Q: The target is thioredoxin, with this sequence: MSAVIEYNEDNYSNFEWFEGFAVIRFYANWCAPCVQNFPVFEQLAAHYATVKPEIKFGKINVDQSPILTLRYNVYGLPSTLIFKNGQIIQRIAGVKSLNEMKSIVDSMN

The starting design is a 66-residue minibinder: QSADERFFEALVEFLKEQGAIEDSEEFEFSPEGGAELFDRLLSRVGERASRLVKEFFRENMVEVEQ

Structure prediction before any mutation:
Amino acid sequence: MSAVIEYNEDNYSNFEWFEGFAVIRFYANWCAPCVQNFPVFEQLAAHYATVKPEIKFGKINVDQSPILTLRYNVYGLPSTLIFKNGQIIQRIAGVKSLNEMKSIVDSMN
Amino acid sequence: QSADERFFEALVEFLKEQGAIEDSEEFEFSPEGGAELFDRLLSRVGERASRLVKEFFRENMVEVEQ
Repeated sequence: MSAVIEYNEDNYSNFEWFEGFAVIRFYANWCAPCVQNFPVFEQLAAHYATVKPEIKFGKINVDQSPILTLRYNVYGLPSTLIFKNGQIIQRIAGVKSLNEMKSIVDSMN
Repeated sequence: QSADERFFEALVEFLKEQGAIEDSEEFEFSPEGGAELFDRLLSRVGERASRLVKEFFRENMVEVEQ
């Protein structure tokens, strides 16, 4: 069972109004680095499901939710946005290693 | 002018050419600019706007590795 929630224009309030941290990956099926890196993102989410389950992990398909993608000014893929209490506190362009992503998430307060 | 700003401006121009927004409307690239355009596009033109933006993204979004 995936720890990564699919968000779209119907349910994005579930992370945007969330009091806490949300880590949201933007992707498309035509985006080769997105597809290649998605297992790493799943591993990241699975790790925090055991050690900090209060952190929400999600993904947004830009083909299915282009207007939502525009809402967050995402123009390159993959992108990972970190929200704290609904505010973007970090934008991560491109692919990062699992350990790099863990360092970023571990540094969040 | 950044690549993201050029992308945003090109999207706005494309939407004007398609009639999804009026030629007189102005949207500036900013952290808030995407939200304003989002609100405008969801008002009365949701599915058409969604299709147009999806097509524009497929033609113009960059893939970022590393």

Where does it sit?

A: Against the target's helix from P66 to R71, the following loop through Y75 and L77, and the stretch from W30 to P33. All structures and outcomes here are computed predictions, untested by experiment. Residues are the binder's unless I assign them to the target, and each step is compared with the parent sequence, the best design so far.

Q: Does S50N/F57S/E63L strengthen or weaken the complex?

A: It is predicted to weaken it. In the parent sequence, F57 in helix 3 rests on target P66, T69 and L70, E63 meets target C31 and P33, and S50 makes little contact. The variant cannot be placed reliably. Losing the aromatic ring is a plausible cause, but the mutations are not separated.

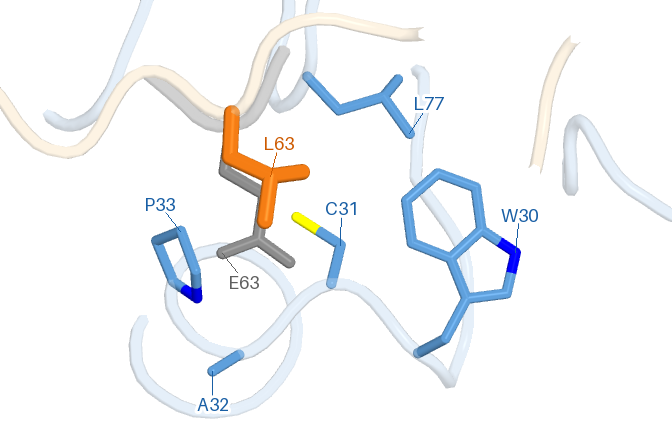
E63L beside target W30 to P33 and L77, with the old side chain gray, the new one orange and target residues blue. Dashes in these pictures mark polar contacts in a single prediction; some don't hold up in repeat predictions, and the text doesn't count them.

Q: With E65S, would the complex be more or less stable?

A: About equally stable, as modelled. E65, in the tail, lies against target P33, which serine only grazes, so that contact seems to matter little.

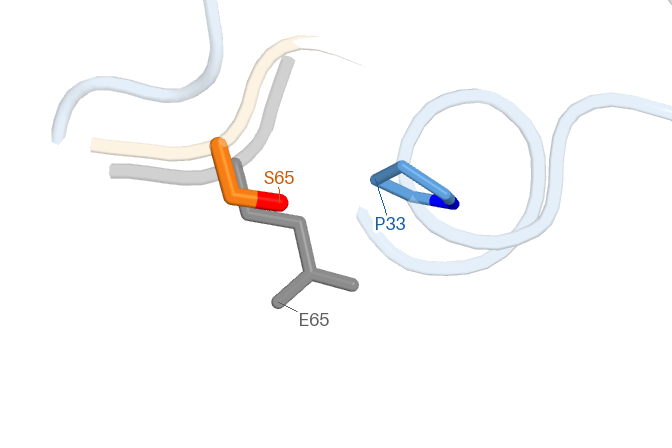
E65S beside target P33.

Q: Is F38Y worth synthesizing for tighter binding?

A: No, it is predicted to bind worse. F38 in helix 2 nestles among target Y12, I67, L68 and R71. Tyrosine's extra hydroxyl may not fit there, though its placement is uncertain.

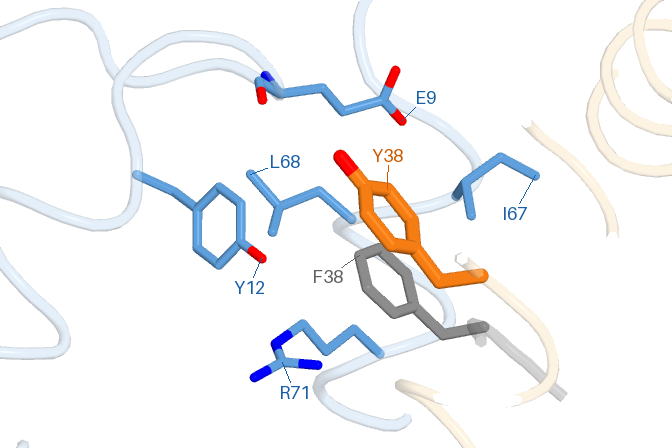
F38Y among target E9, Y12, I67, L68 and R71.

Q: Does A49W strengthen or weaken binding?

A: It weakens predicted binding. A49 in helix 3 just brushes target I67. No dependable pose emerges with tryptophan, which may be too bulky for the space.

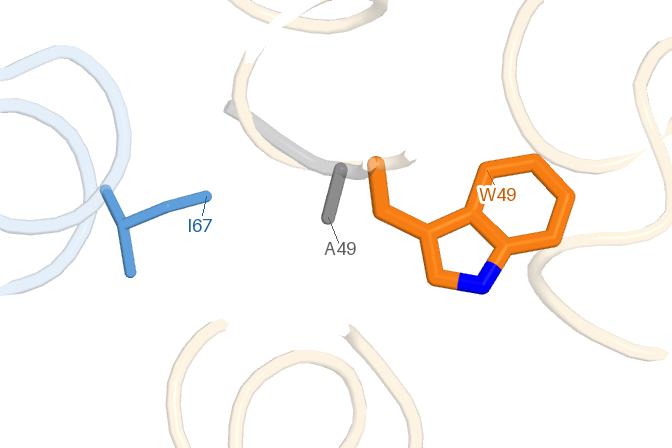
A49W beside target I67.

Q: Would L42M make the complex more or less stable?

A: More stable, by prediction, so it joins the parent sequence. Both side chains lie against target I67 from helix 2, so the contacts do not explain the gain. Flexible, unbranched methionine may fit that surface better.

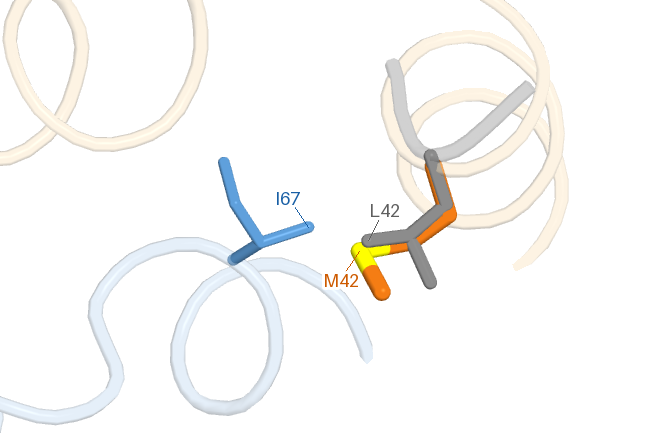
L42M beside target I67.

Q: Is D4W/F38W/E65S worth making?

A: No, expect weaker binding. D4 in helix 1 touches target Y75, F38 occupies its site by target Y12 and I67, and E65 now only skims target P33. The variant's pose is unresolved. E65S alone is neutral in the earlier step, which casts suspicion on the large tryptophans without singling out either.

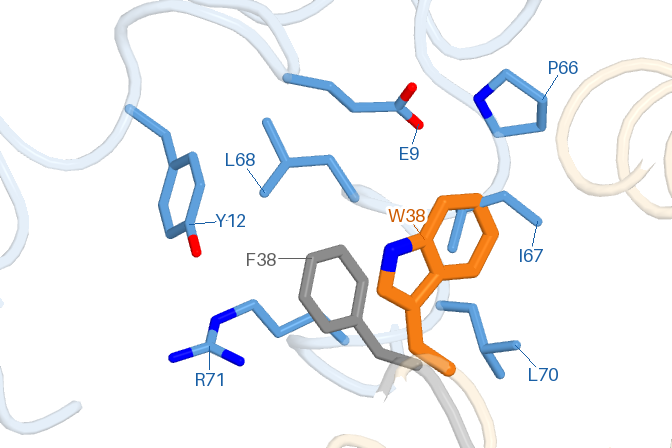
F38W, overlaid on the earlier design's pose, near target E9, Y12, I67 and R71.

Q: What does A35E/V53T/Q66I do to the complex?

A: It weakens it greatly in the prediction, leaving no trustworthy pose. Beforehand, A35 grazes target R71, V53 covers target P66 and I67, and Q66 meets target V95. Threonine would bring a hydroxyl to a nonpolar patch, but any of the three could be responsible.

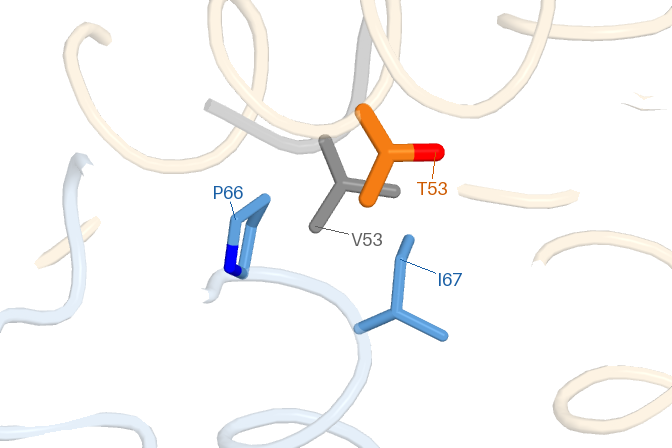
V53T beside target P66 and I67.

Q: Would F29E leave the complex more or less stable?

A: Less stable, as computed. The loop residue F29 leans on target N73. Trading its ring for a charge may cost packing, though the glutamate's contacts are unclear.

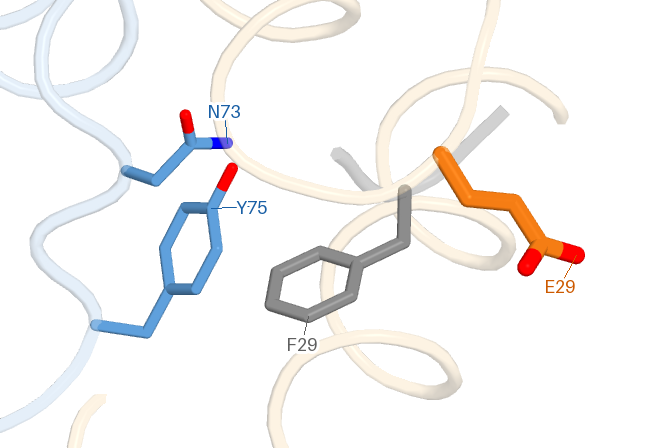
F29E near target N73 and Y75.

Q: Does E63D merit synthesis?

A: No, its predicted binding is worse. E63 lies along target C31 and P33. Aspartate keeps the charge but is a carbon shorter, so reach may matter; there is no reliable pose to confirm that.

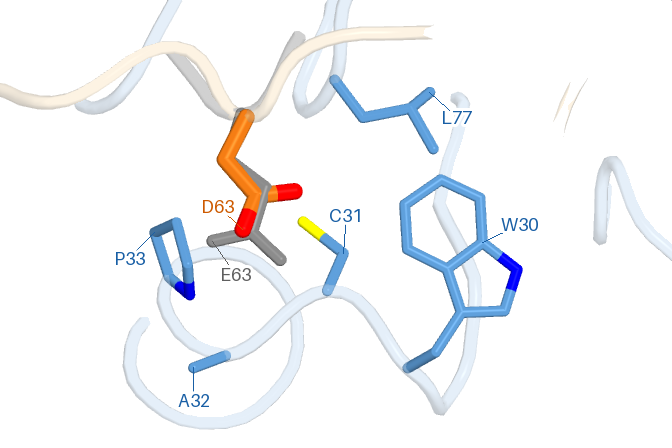
E63D beside target W30 to P33 and L77.

Q: Does F57M strengthen or weaken the complex?

A: It weakens the modelled complex. F57 spans target P66, T69, L70 and Y75 in this parent sequence. Methionine's placement is uncertain, but the result suggests that a hydrophobic chain cannot simply replace the broad ring.

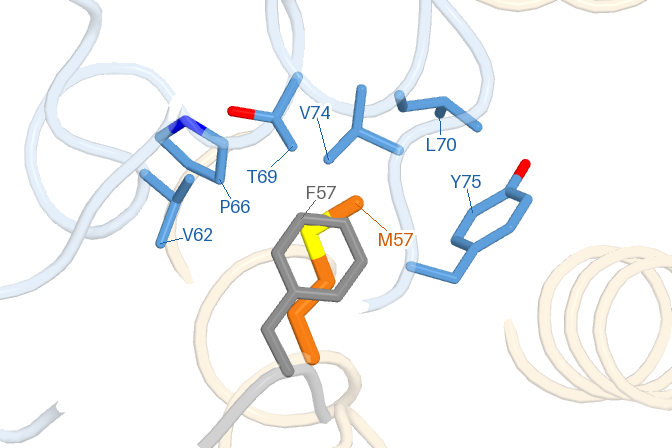
F57M among target P66, T69, L70 and Y75.

Q: Would stability rise or fall with G34D?

A: It is predicted to fall. G34 in helix 2 lightly touches target L70, R71 and N73. The variant has no clear pose; perhaps aspartate lacks room, despite the arginine's favorable charge.

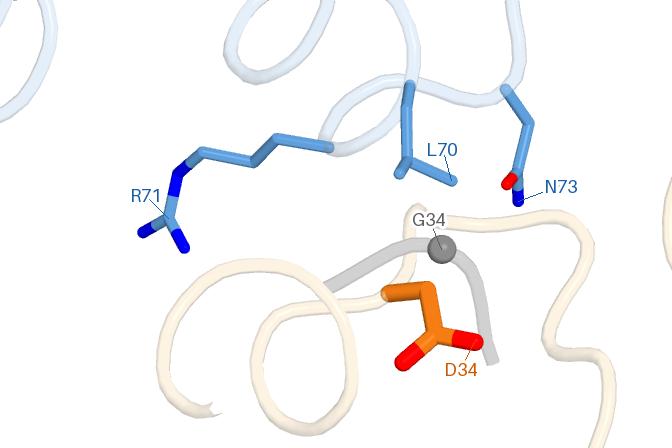
G34D near target L70, R71 and N73.

Q: Is G33Q worth synthesizing?

A: No, it is expected to bind worse. G33 has no lasting target contact and the variant cannot be placed, so contacts offer no explanation. Glycine may suit the local shape of helix 2.

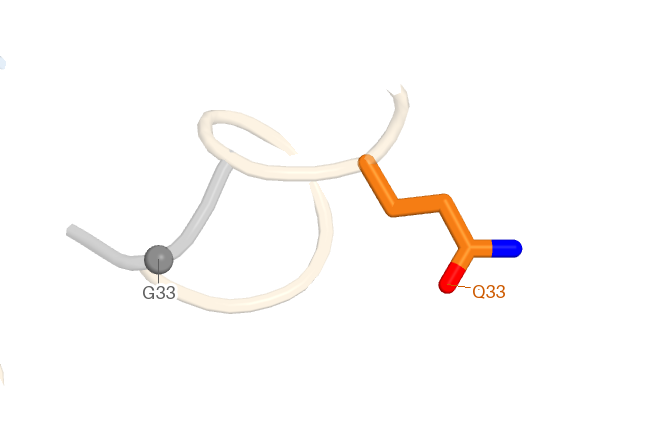
G33Q, overlaid on the earlier design's pose.

Q: Does F38H/K54R/V64L strengthen or weaken the complex?

A: It strengthens it greatly in the prediction, and all three enter the parent sequence. Like phenylalanine, H38 sits against target Y12, I67 and R71, but its ring nitrogens allow hydrogen bonds to target E9 and R71. R54 keeps lysine's contacts with target D63 and P66 and adds a hydrogen bond to that aspartate's backbone. L64 retains valine's packing against target G76, L77, A93 and G94, and its backbone bond to target L77.

Elsewhere, A35 settles against target R71, while E63 gains contact with target W30 and a hydrogen bond to the backbone of target A32. The new polar bonds plausibly help, but no single mutation can take the credit.

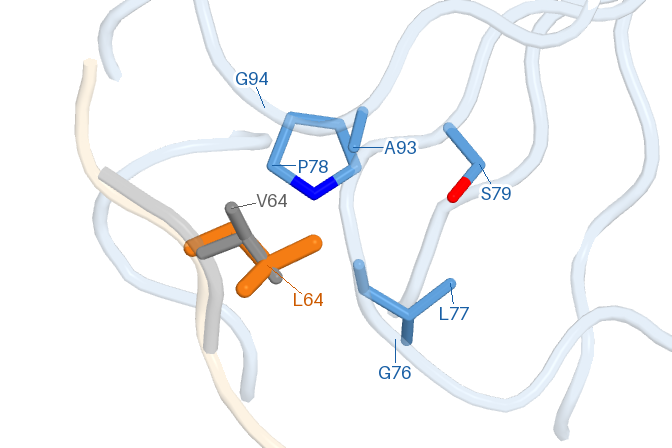
V64L among target G76 to S79, A93 and G94.

Q: With A20V, is the complex more or less stable?

A: Less stable, as modelled. Neither residue at this loop position holds a target contact, so the interface does not explain it. Branched valine might disturb the binder's own fold.

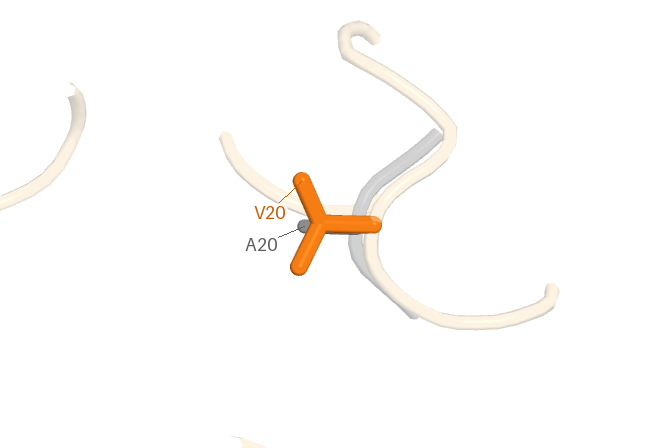
A20V in the binder.

Q: Is G46P worth making for tighter binding?

A: Yes, predicted binding is far better, and it is carried forward. G46 in helix 3 has no steady target contact, and proline only brushes target I67. Elsewhere, V62 gains a backbone hydrogen bond with target Y75, while V53 loses contact with target I67. Proline restricts the backbone, so it may act indirectly by positioning the helix and tail.

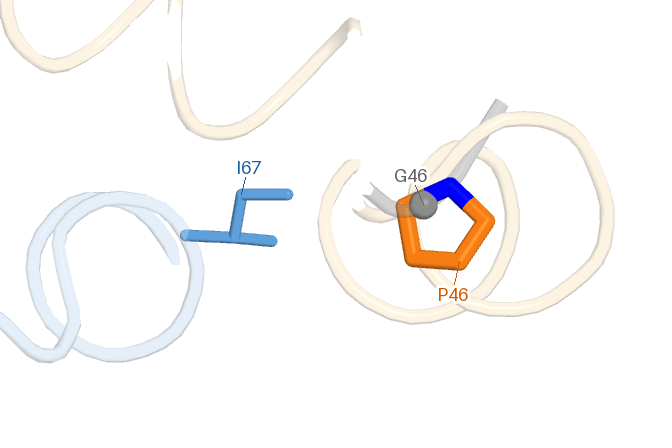
G46P near target I67.

Q: In this parent sequence, does F29E strengthen or weaken the complex?

A: Neither, by prediction. Where phenylalanine rests on target N73, glutamate hydrogen-bonds to target N73 and Y75 and lies against the latter. R58 gains contact with target W30, and M61 with target V74, but S30 loses its bond to target N73, and F57 its contact with target Y75. These changes may cancel. Given its earlier loss, this mutation's effect seems to depend on the surrounding sequence.

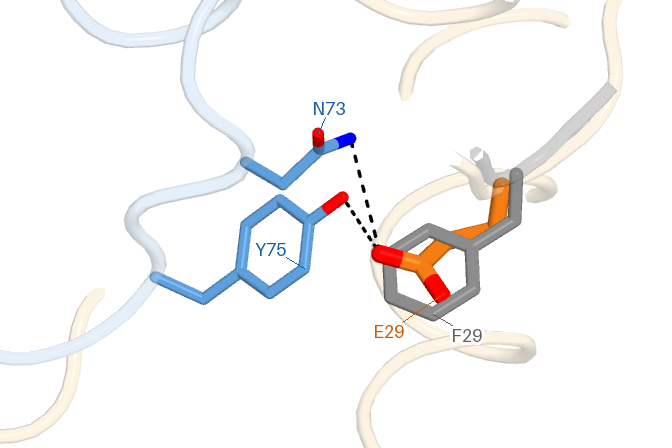
F29E beside target N73 and Y75.

Q: And would E65S here make the complex more or less stable?

A: About equally stable again, as computed, so E65 stays. Glutamate's packing against target P33 gives way to glancing contacts with target P33 and V95, apparently at little cost.

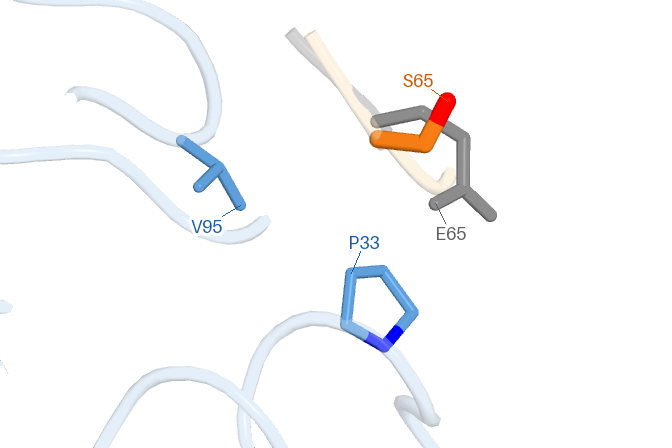
E65S near target P33 and V95.

Q: Which design comes out best overall?

A: The one carrying F38H/L42M/G46P/K54R/V64L. It is predicted to bind far better than the start, with a confidently modelled interface: QSADERFFEALVEFLKEQGAIEDSEEFEFSPEGGAELHDRLMSRVPERASRLVREFFRENMVELEQ

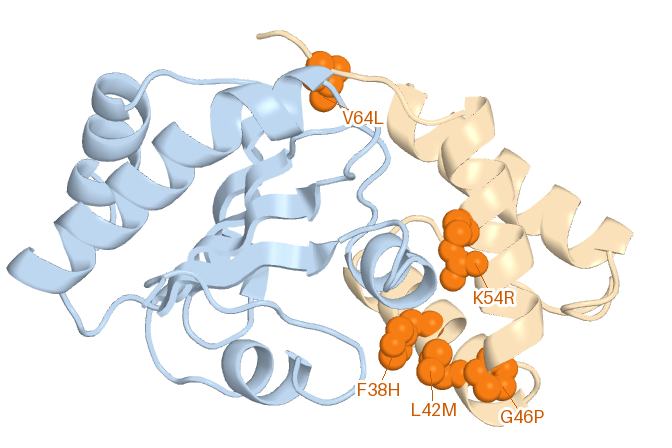
The final complex, with the target pale blue, the binder pale orange and side chains that differ from the start as orange spheres.

Q: What does this target want from a binder?

A: The predictions favor nonpolar cover for target P66, I67 and L70, supplied by L11, L37, L41, M42, V53 and an aromatic F57, with F7, F8 and M61 against target Y75. In the tail, V62 pairs its backbone with target Y75 and L77, while hydrophobic L64 also bonds to target L77 and covers target A93 and G94.

Polar partners border this core. H38 hydrogen-bonds to target E9 and R71, and R54 to the backbone of target D63, although their benefit is seen only together with L64. D39 and R58 form salt bridges with target R71 and D63, respectively. Proline is favored at 46 despite scant contact, and position 65 tolerates serine.

The predictions argue against enlarging A20, G33, G34 or A49, putting tyrosine at 38, replacing the ring at 57, or shortening E63.